# Editing a nanobody against a bacterial MXAN-0049 immunity domain

The surface covered by the nanobody consisted mostly of loops, which offered aromatic rings, polar side chains and exposed backbone. It belonged to the target, the bacterial Immunity MXAN-0049 protein domain-containing protein.

Target sequence: MDFERDFELFDGISRASDSSADAYFEMDEDFPDDIRTEDFIVELTSLLVVSERTRQTLDAIGMKNNEFLPVTILNHKGRKEKGPFHILHQVTLQDCIDFEKTVCERNAFDPDLLSSISQFVLDERRIDPEVSLFRPRYFPYAPMFREDLVEKIRSAGLTGIKFTDPSLFKY

Starting nanobody: QLQLVESGGGLVQAGGSMRLSCAASGFTSILVMGWHRQAPGKQRELVAKIQGDITNYDDSVKGRFTISRDNTKNTVYLQMNSLKVEDTAVYYCAALVYVSGRWINYWGQGTQVTVSS

The predicted pose of the binder on its target:
Amino acid sequence: MDFERDFELFDGISRASDSSADAYFEMDEDFPDDIRTEDFIVELTSLLVVSERTRQTLDAIGMKNNEFLPVTILNHKGRKEKGPFHILHQVTLQDCIDFEKTVCERNAFDPDLLSSISQFVLDERRIDPEVSLFRPRYFPYAPMFREDLVEKIRSAGLTGIKFTDPSLFKY
Amino acid sequence: QLQLVESGGGLVQAGGSMRLSCAASGFTSILVMGWHRQAPGKQRELVAKIQGDITNYDDSVKGRFTISRDNTKNTVYLQMNSLKVEDTAVYYCAALVYVSGRWINYWGQGTQVTVSS
């Protein structure tokens, strides 16, 4: 729909004051028929959409530099999915990529973005230890979950998301 | 099947003009197209880009180079006027394409532009 607006959701800027009940995105036919039972809905652009159960769980944990933005989900037939749903939006990108060890290309038209990664290495000394979920500067399409947050998500039985070790990640 | 094919390079005297063309085939969704150049011993640098109707230029070519697009032929052009010896480089067409959830660079093979004094 509006790719320029969708692109803004990865810039690390707060959107809490801009949120609108009119925001929506549509799921294609490749998503499971019972998607409304999932606690995370991950779109092709790595946008994180969460169920109300997930929002409440993460709020209780405390999600520094993360915001919940209301969104309406339309299934592939254009029907509104029963909500409420929120975008889990990361604020403030972290400049944590180890460019000495990372093997990647830059976006041909925006040197502040990577276009491919064959070896992805983070410098953990540059990661704010109080932030458990963030997106890296230069590559905001890969949300990074701290291991203790992953364990809390798994312990709460939240569904719909798969975690991959960064050492195995390729783009 | 996805290809960018440059044409129009060659030898030109300083002060002259040249037009490069880049034909894109097999692409269904191109967000940005543009031109890079690489002079001997230097890094590849962005020269000009076009996204929709919006154009951007490197400071060294502003006022001399013009990027344009013919949507009916899926072709982008670089009109180069008032050429200088320092414009000598291999010129590469580039496109940014959204494919399977990823932002991918596509590059042409390059065309040599040589500006003689």

All structures and binding effects described here were computed, not measured. Numbering runs sequentially along each chain and follows no antibody scheme.

At the start, binder residues Val32, Leu46, Lys49, Ala94 and Leu96 surrounded target Phe109, while binder His36, Asn105 and Trp107 met target Ala108. Each mutant was made from, and compared with, the best design so far, called the working design.

## The pocket around target Phe109 and the CDR3 flank

The first mutant combined p.Gly34Phe, p.Lys49Met and p.Trp103Phe, and was predicted to bind far worse. Binder Lys49 had hydrogen-bonded to the backbone of target Phe109, which a methionine side chain cannot do. Binder Gly34 had grazed the same residue, and Trp103 had rested on target Tyr141. No reliable complex emerged, so crowding and a lost bond remained only possible causes.

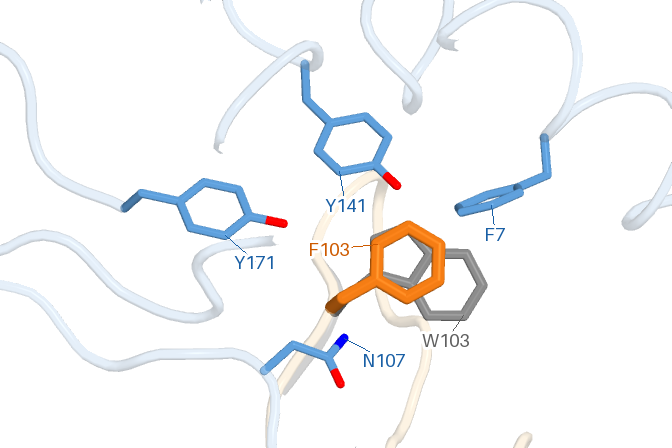
The p.Trp103Phe edit is overlaid on the earlier pose, with the old side chain gray, the new one orange, and target Phe7, Asn107, Tyr141 and Tyr171 blue. Dashes in these pictures mark polar contacts in a single prediction; some don't hold up in repeat predictions, and the text doesn't count them.

The CDR3 edit p.Trp103Tyr gave a predicted gain and entered the working design. Like tryptophan, tyrosine lay against target Tyr141 and made a backbone hydrogen bond to target Tyr171. The smaller aromatic ring thus filled the same role, but these unchanged contacts did not explain the gain.

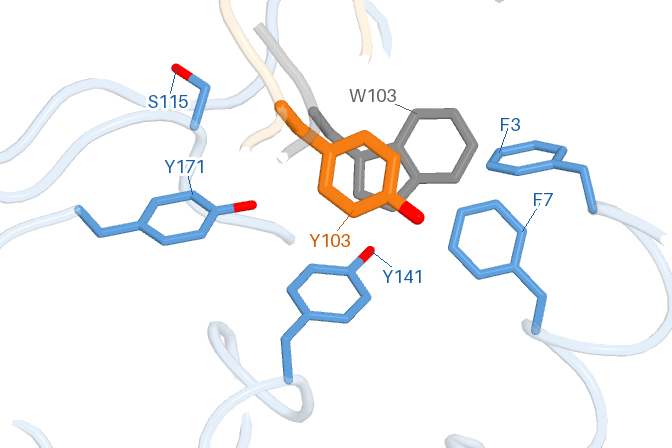
The p.Trp103Tyr edit is shown with target Phe7, Tyr141 and Tyr171.

Together, p.Val32Met, p.Ala95Leu and p.Asn105Val were strongly disfavored by the calculation. Binder Val32 had touched target Phe109, as Ala95 had marginally. Binder Asn105 had hydrogen-bonded to target Glu105, Ser115 and the backbone of Arg106 and Ala108. The mutant could not be placed reliably, perhaps because valine cannot sustain that network or because the other two side chains had grown.

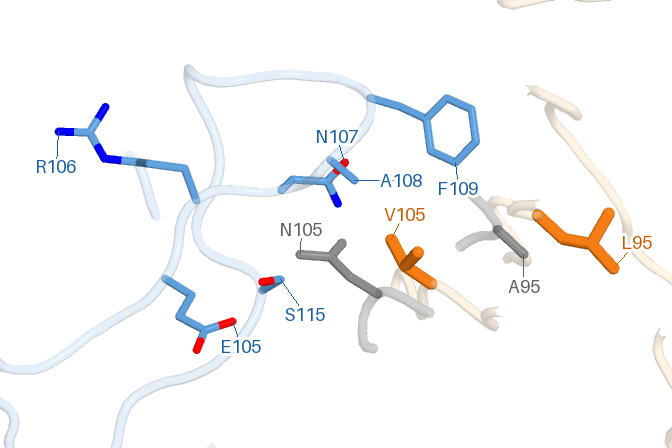
The p.Asn105Val and p.Ala95Leu edits appear beside target Glu105 through Phe109 and Ser115.

## CDR1 and CDR2 at the rim

The pair p.Ser29Arg and p.Gln51Glu was predicted to be beneficial and was carried forward. Neither position held a persistent target contact before or after, although binder Tyr103 and Asn105 gained backbone hydrogen bonds to target Ser115. The new charges may have acted indirectly, and neither could be credited alone.

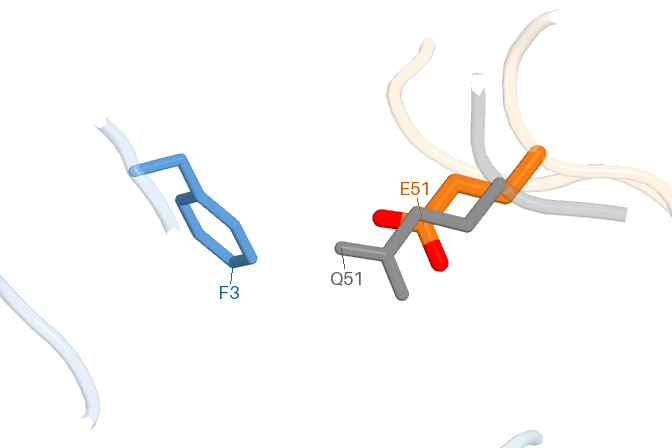
The p.Gln51Glu edit is shown with target Phe3.

Combining p.Met33Leu with p.Glu51Met produced a large predicted loss. Binder residue 33 still only brushed target Phe109, while Met51 made a new contact with target Glu4. The recently acquired backbone bonds to target Ser115 disappeared, which may have outweighed any benefit from placing a nonpolar chain against an acidic residue.

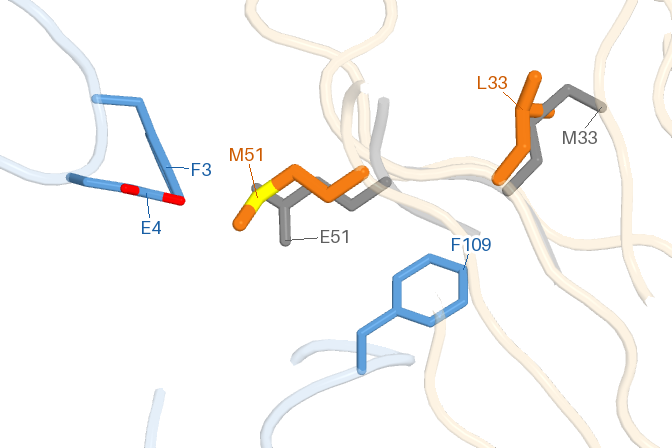
The p.Glu51Met and p.Met33Leu edits appear with target Phe3, Glu4 and Phe109.

## The base of CDR3

On its own, p.Ala94Arg was predicted to be severely deleterious. The alanine methyl group had sat against target Phe109, and the mutant yielded no dependable complex. A long, charged side chain probably could not fit beside the buried ring.

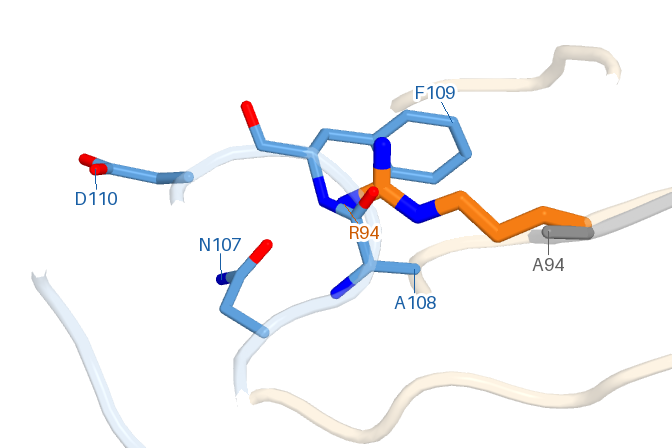
The p.Ala94Arg edit is overlaid on the earlier pose near target Asn107 through Asp110.

The mutant carrying p.Ala95Trp and p.Arg102Val was predicted to bind far worse. Binder Ala95 had scarcely reached target Phe109, whereas Arg102 had lain against target Tyr171. Without a trustworthy model of the complex, added bulk at the loop base and a shorter reach at position 102 were both plausible causes.

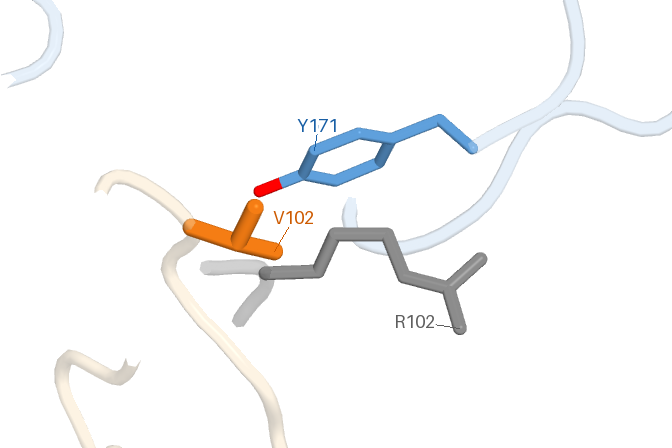
The p.Arg102Val edit is shown with target Tyr171.

The edits p.Asp53Thr, p.Leu96Phe and p.Ile104Leu were favored by the calculation, and all joined the working design. Binder Phe96 kept leucine's contacts with target Asn107 and Phe109 and also reached target Ser115 and Tyr141, as a broader ring might. Binder Thr53, in CDR2, newly met target Glu4, and Leu104 firmed up a marginal contact with target Ser116.

The nanobody also shifted, and its Tyr103 exchanged backbone bonds to target Ser115 and Tyr171 for one to Ser116. Wider packing may have explained the gain, but no single edit was isolated.

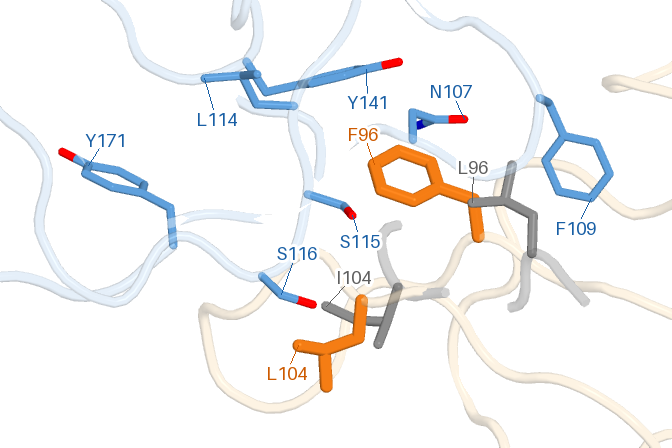
The p.Leu96Phe and p.Ile104Leu edits appear with target Asn107, Phe109, Ser115, Ser116 and Tyr141.

## The aromatic and polar contacts of CDR3

The combination of p.Thr53Gly, p.Phe96Trp and p.Asn105Asp was predicted to be neutral and was not retained. Glycine gave up the contact with target Glu4. Tryptophan kept target Phe109 and Tyr141 but traded Asn107 and Ser115 for Leu113. Aspartate lost the bonds to target Glu105 and Arg106, kept those to Ser115 and Ala108, and added one to Asn107. In the shifted pose, these exchanges apparently balanced.

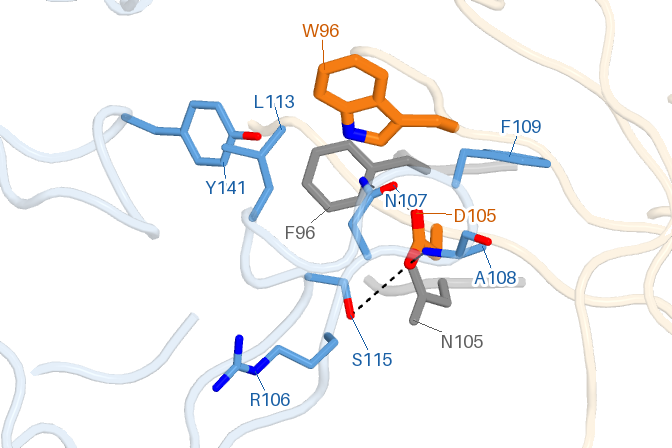
The p.Asn105Asp and p.Phe96Trp edits are shown with target Asn107, Phe109, Leu113, Ser115 and Tyr141.

With p.Ala94Ser, p.Phe96Leu and p.Tyr98Leu, the nanobody was predicted to bind worse. Binder Ser94 still touched target Phe109, but Leu96 retained only that partner. Binder residue 98 left target Leu44 and merely skimmed Thr45 as the pose moved. Reduced aromatic packing, or a hydroxyl in a nonpolar pocket, could have accounted for the loss.

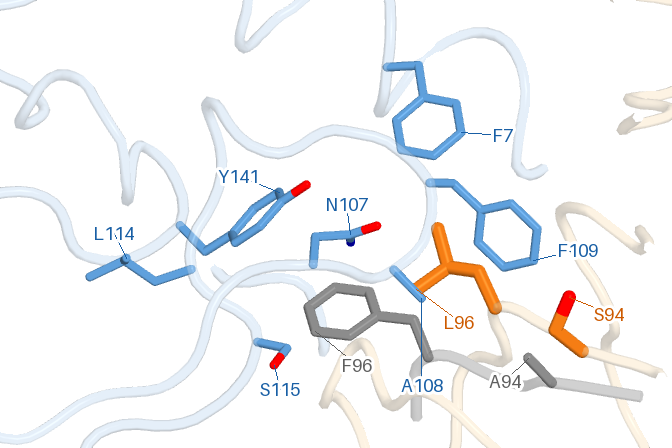
The p.Phe96Leu and p.Ala94Ser edits appear with target Asn107, Phe109, Ser115 and Tyr141.

Pairing p.Lys49Val with p.Asn105Leu brought a large predicted loss. Both original side chains had hydrogen-bonded to the target backbone between Arg106 and Phe109, and neither replacement could do so. No credible bound arrangement was found, consistent with a need for polar partners along this stretch.

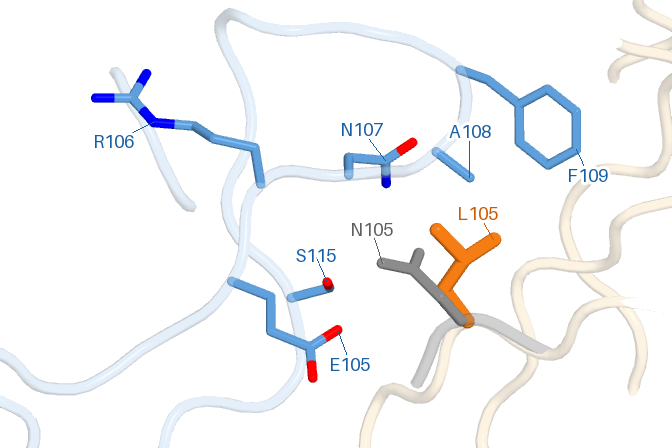
The p.Asn105Leu edit is overlaid on the earlier pose beside target Glu105 through Phe109 and Ser115.

The edits p.Phe96Trp and p.Asn105Asp, this time with binder Thr53 intact, gave essentially no predicted change and were set aside. Tryptophan again met target Phe109, Leu113 and Tyr141, and aspartate bonded to target Asn107, Ser115 and the Ala108 backbone. Binder Arg29 reached target Phe3 and Glu4, while binder Tyr103 lost its bond to target Ser116. The similar outcome with threonine or glycine suggested that position 53 mattered little in this background.

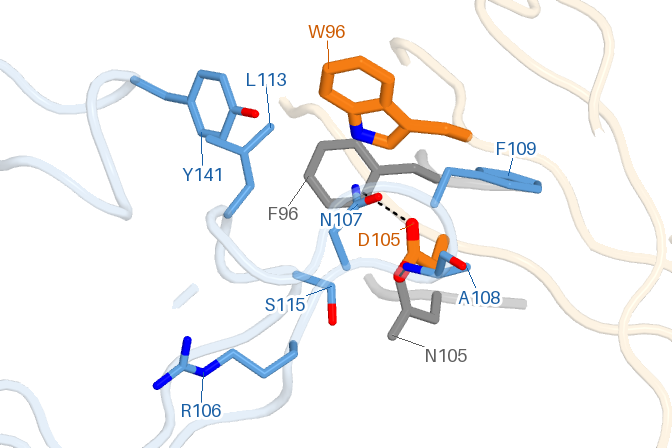
The p.Asn105Asp and p.Phe96Trp edits appear with target Asn107, Ala108, Phe109, Leu113 and Tyr141.

A mutant bearing p.Phe96Gln and p.Arg102Val was heavily disfavored by the calculation. Glutamine hydrogen-bonded to target Asn107 and still touched Phe109, but lost Ser115 and Tyr141. Valine kept target Tyr171 and exchanged Lys170 for Tyr141. As the nanobody shifted, its His36 also left target Phe109. The new polar bond may have been poor compensation for aromatic packing, although the valine could have contributed too.

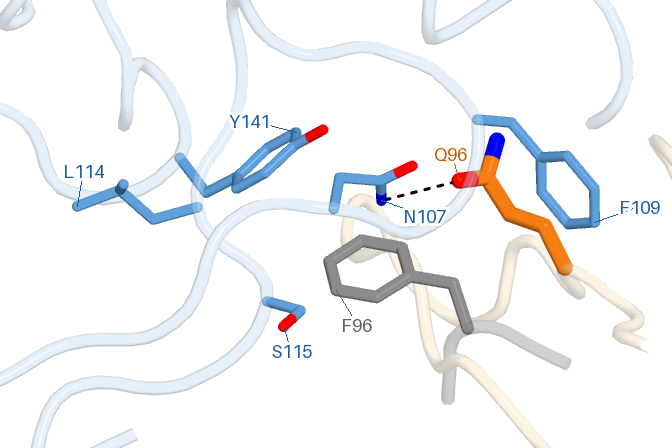
The p.Phe96Gln edit is shown with target Asn107, Phe109, Ser115 and Tyr141.

## The tip and returning strand of CDR3

Introducing p.Gly101Val and p.Asn105Asp gave a predicted gain, and both passed into the working design. Glycine had only grazed the target's C-terminus, whereas valine supplied a nonpolar contact with target Thr45. Aspartate hydrogen-bonded to target Asn107 and the Ala108 backbone.

The pose shifted, bringing binder Arg29 against target Glu4, while binder Phe96 exchanged target Asn107, Ser115 and Tyr141 for Phe7. Aspartate had also appeared in the neutral mutants, but always alongside binder Trp96, so the gain could not be assigned to valine alone.

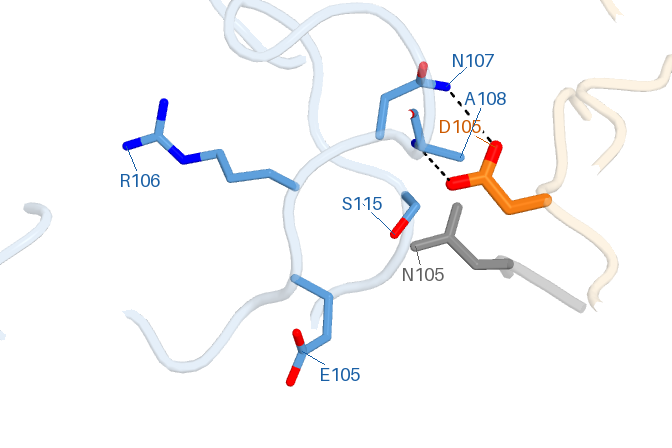
The p.Asn105Asp edit appears with target Glu105 through Ala108 and Ser115.

The single edit p.Asp105Tyr was predicted to be strongly deleterious. Aspartate had fitted closely against target Asn107, Ala108 and Ser115, and the mutant had no well-defined binding position. The large ring probably could neither fit there nor reproduce the short-range hydrogen bonds.

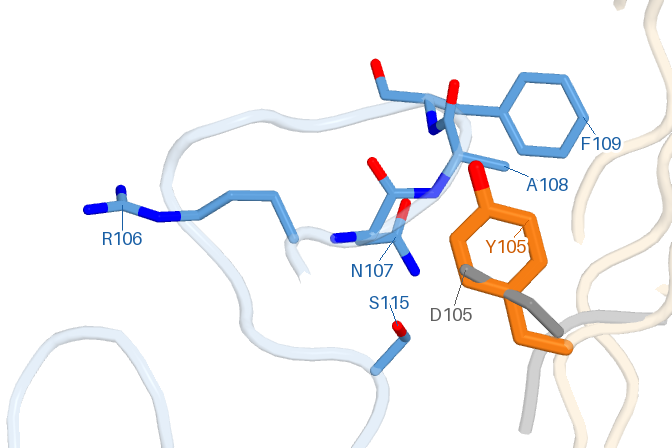
The p.Asp105Tyr edit is overlaid on the earlier pose near target Arg106 through Phe109 and Ser115.

## The whole interface

The best design carried p.Ser29Arg, p.Gln51Glu, p.Asp53Thr, p.Leu96Phe, p.Gly101Val, p.Trp103Tyr, p.Ile104Leu and p.Asn105Asp. It was predicted to bind far better than the starting nanobody, with a confidently modelled interface.

Final nanobody: QLQLVESGGGLVQAGGSMRLSCAASGFTRILVMGWHRQAPGKQRELVAKIEGTITNYDDSVKGRFTISRDNTKNTVYLQMNSLKVEDTAVYYCAAFVYVSVRYLDYWGQGTQVTVSS

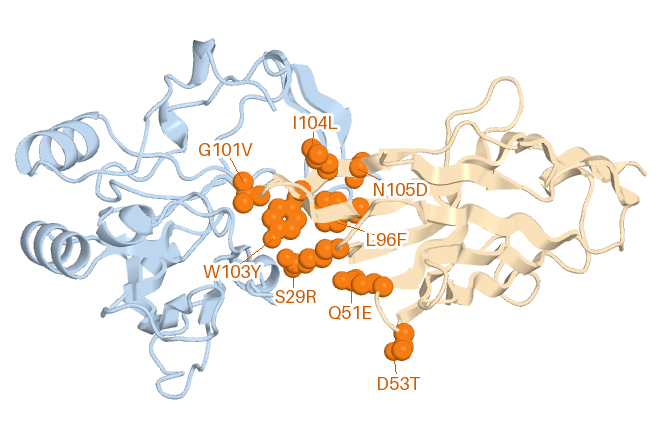
The final complex is shown with the target pale blue, the binder pale orange, and side chains that differ from the start as orange spheres.

The predictions favored a binder that enclosed target Ala108 and Phe109. On the binder, Val32, Leu46, Trp107, a small Ala94 and an aromatic residue at 96 supplied the packing, while His36, Lys49 and a compact polar residue at 105, asparagine or aspartate, bonded to the target backbone.

Around this core, tyrosine was preferred to tryptophan at binder position 103, where it ultimately touched target Phe7, Phe10 and Tyr141 and hydrogen-bonded to Asp6. Binder Arg29 formed a salt bridge with that same aspartate, and binder Val101 and Arg102 covered target Thr45 and Tyr171, respectively.

The clearest choices to avoid were arginine at binder position 94 and tyrosine at 105, each disfavored on its own. With less certainty, because the edits came in groups, the predictions also argued against nonpolar residues at 49 or 105, added bulk at 34 or 95, and loss of the ring at 96.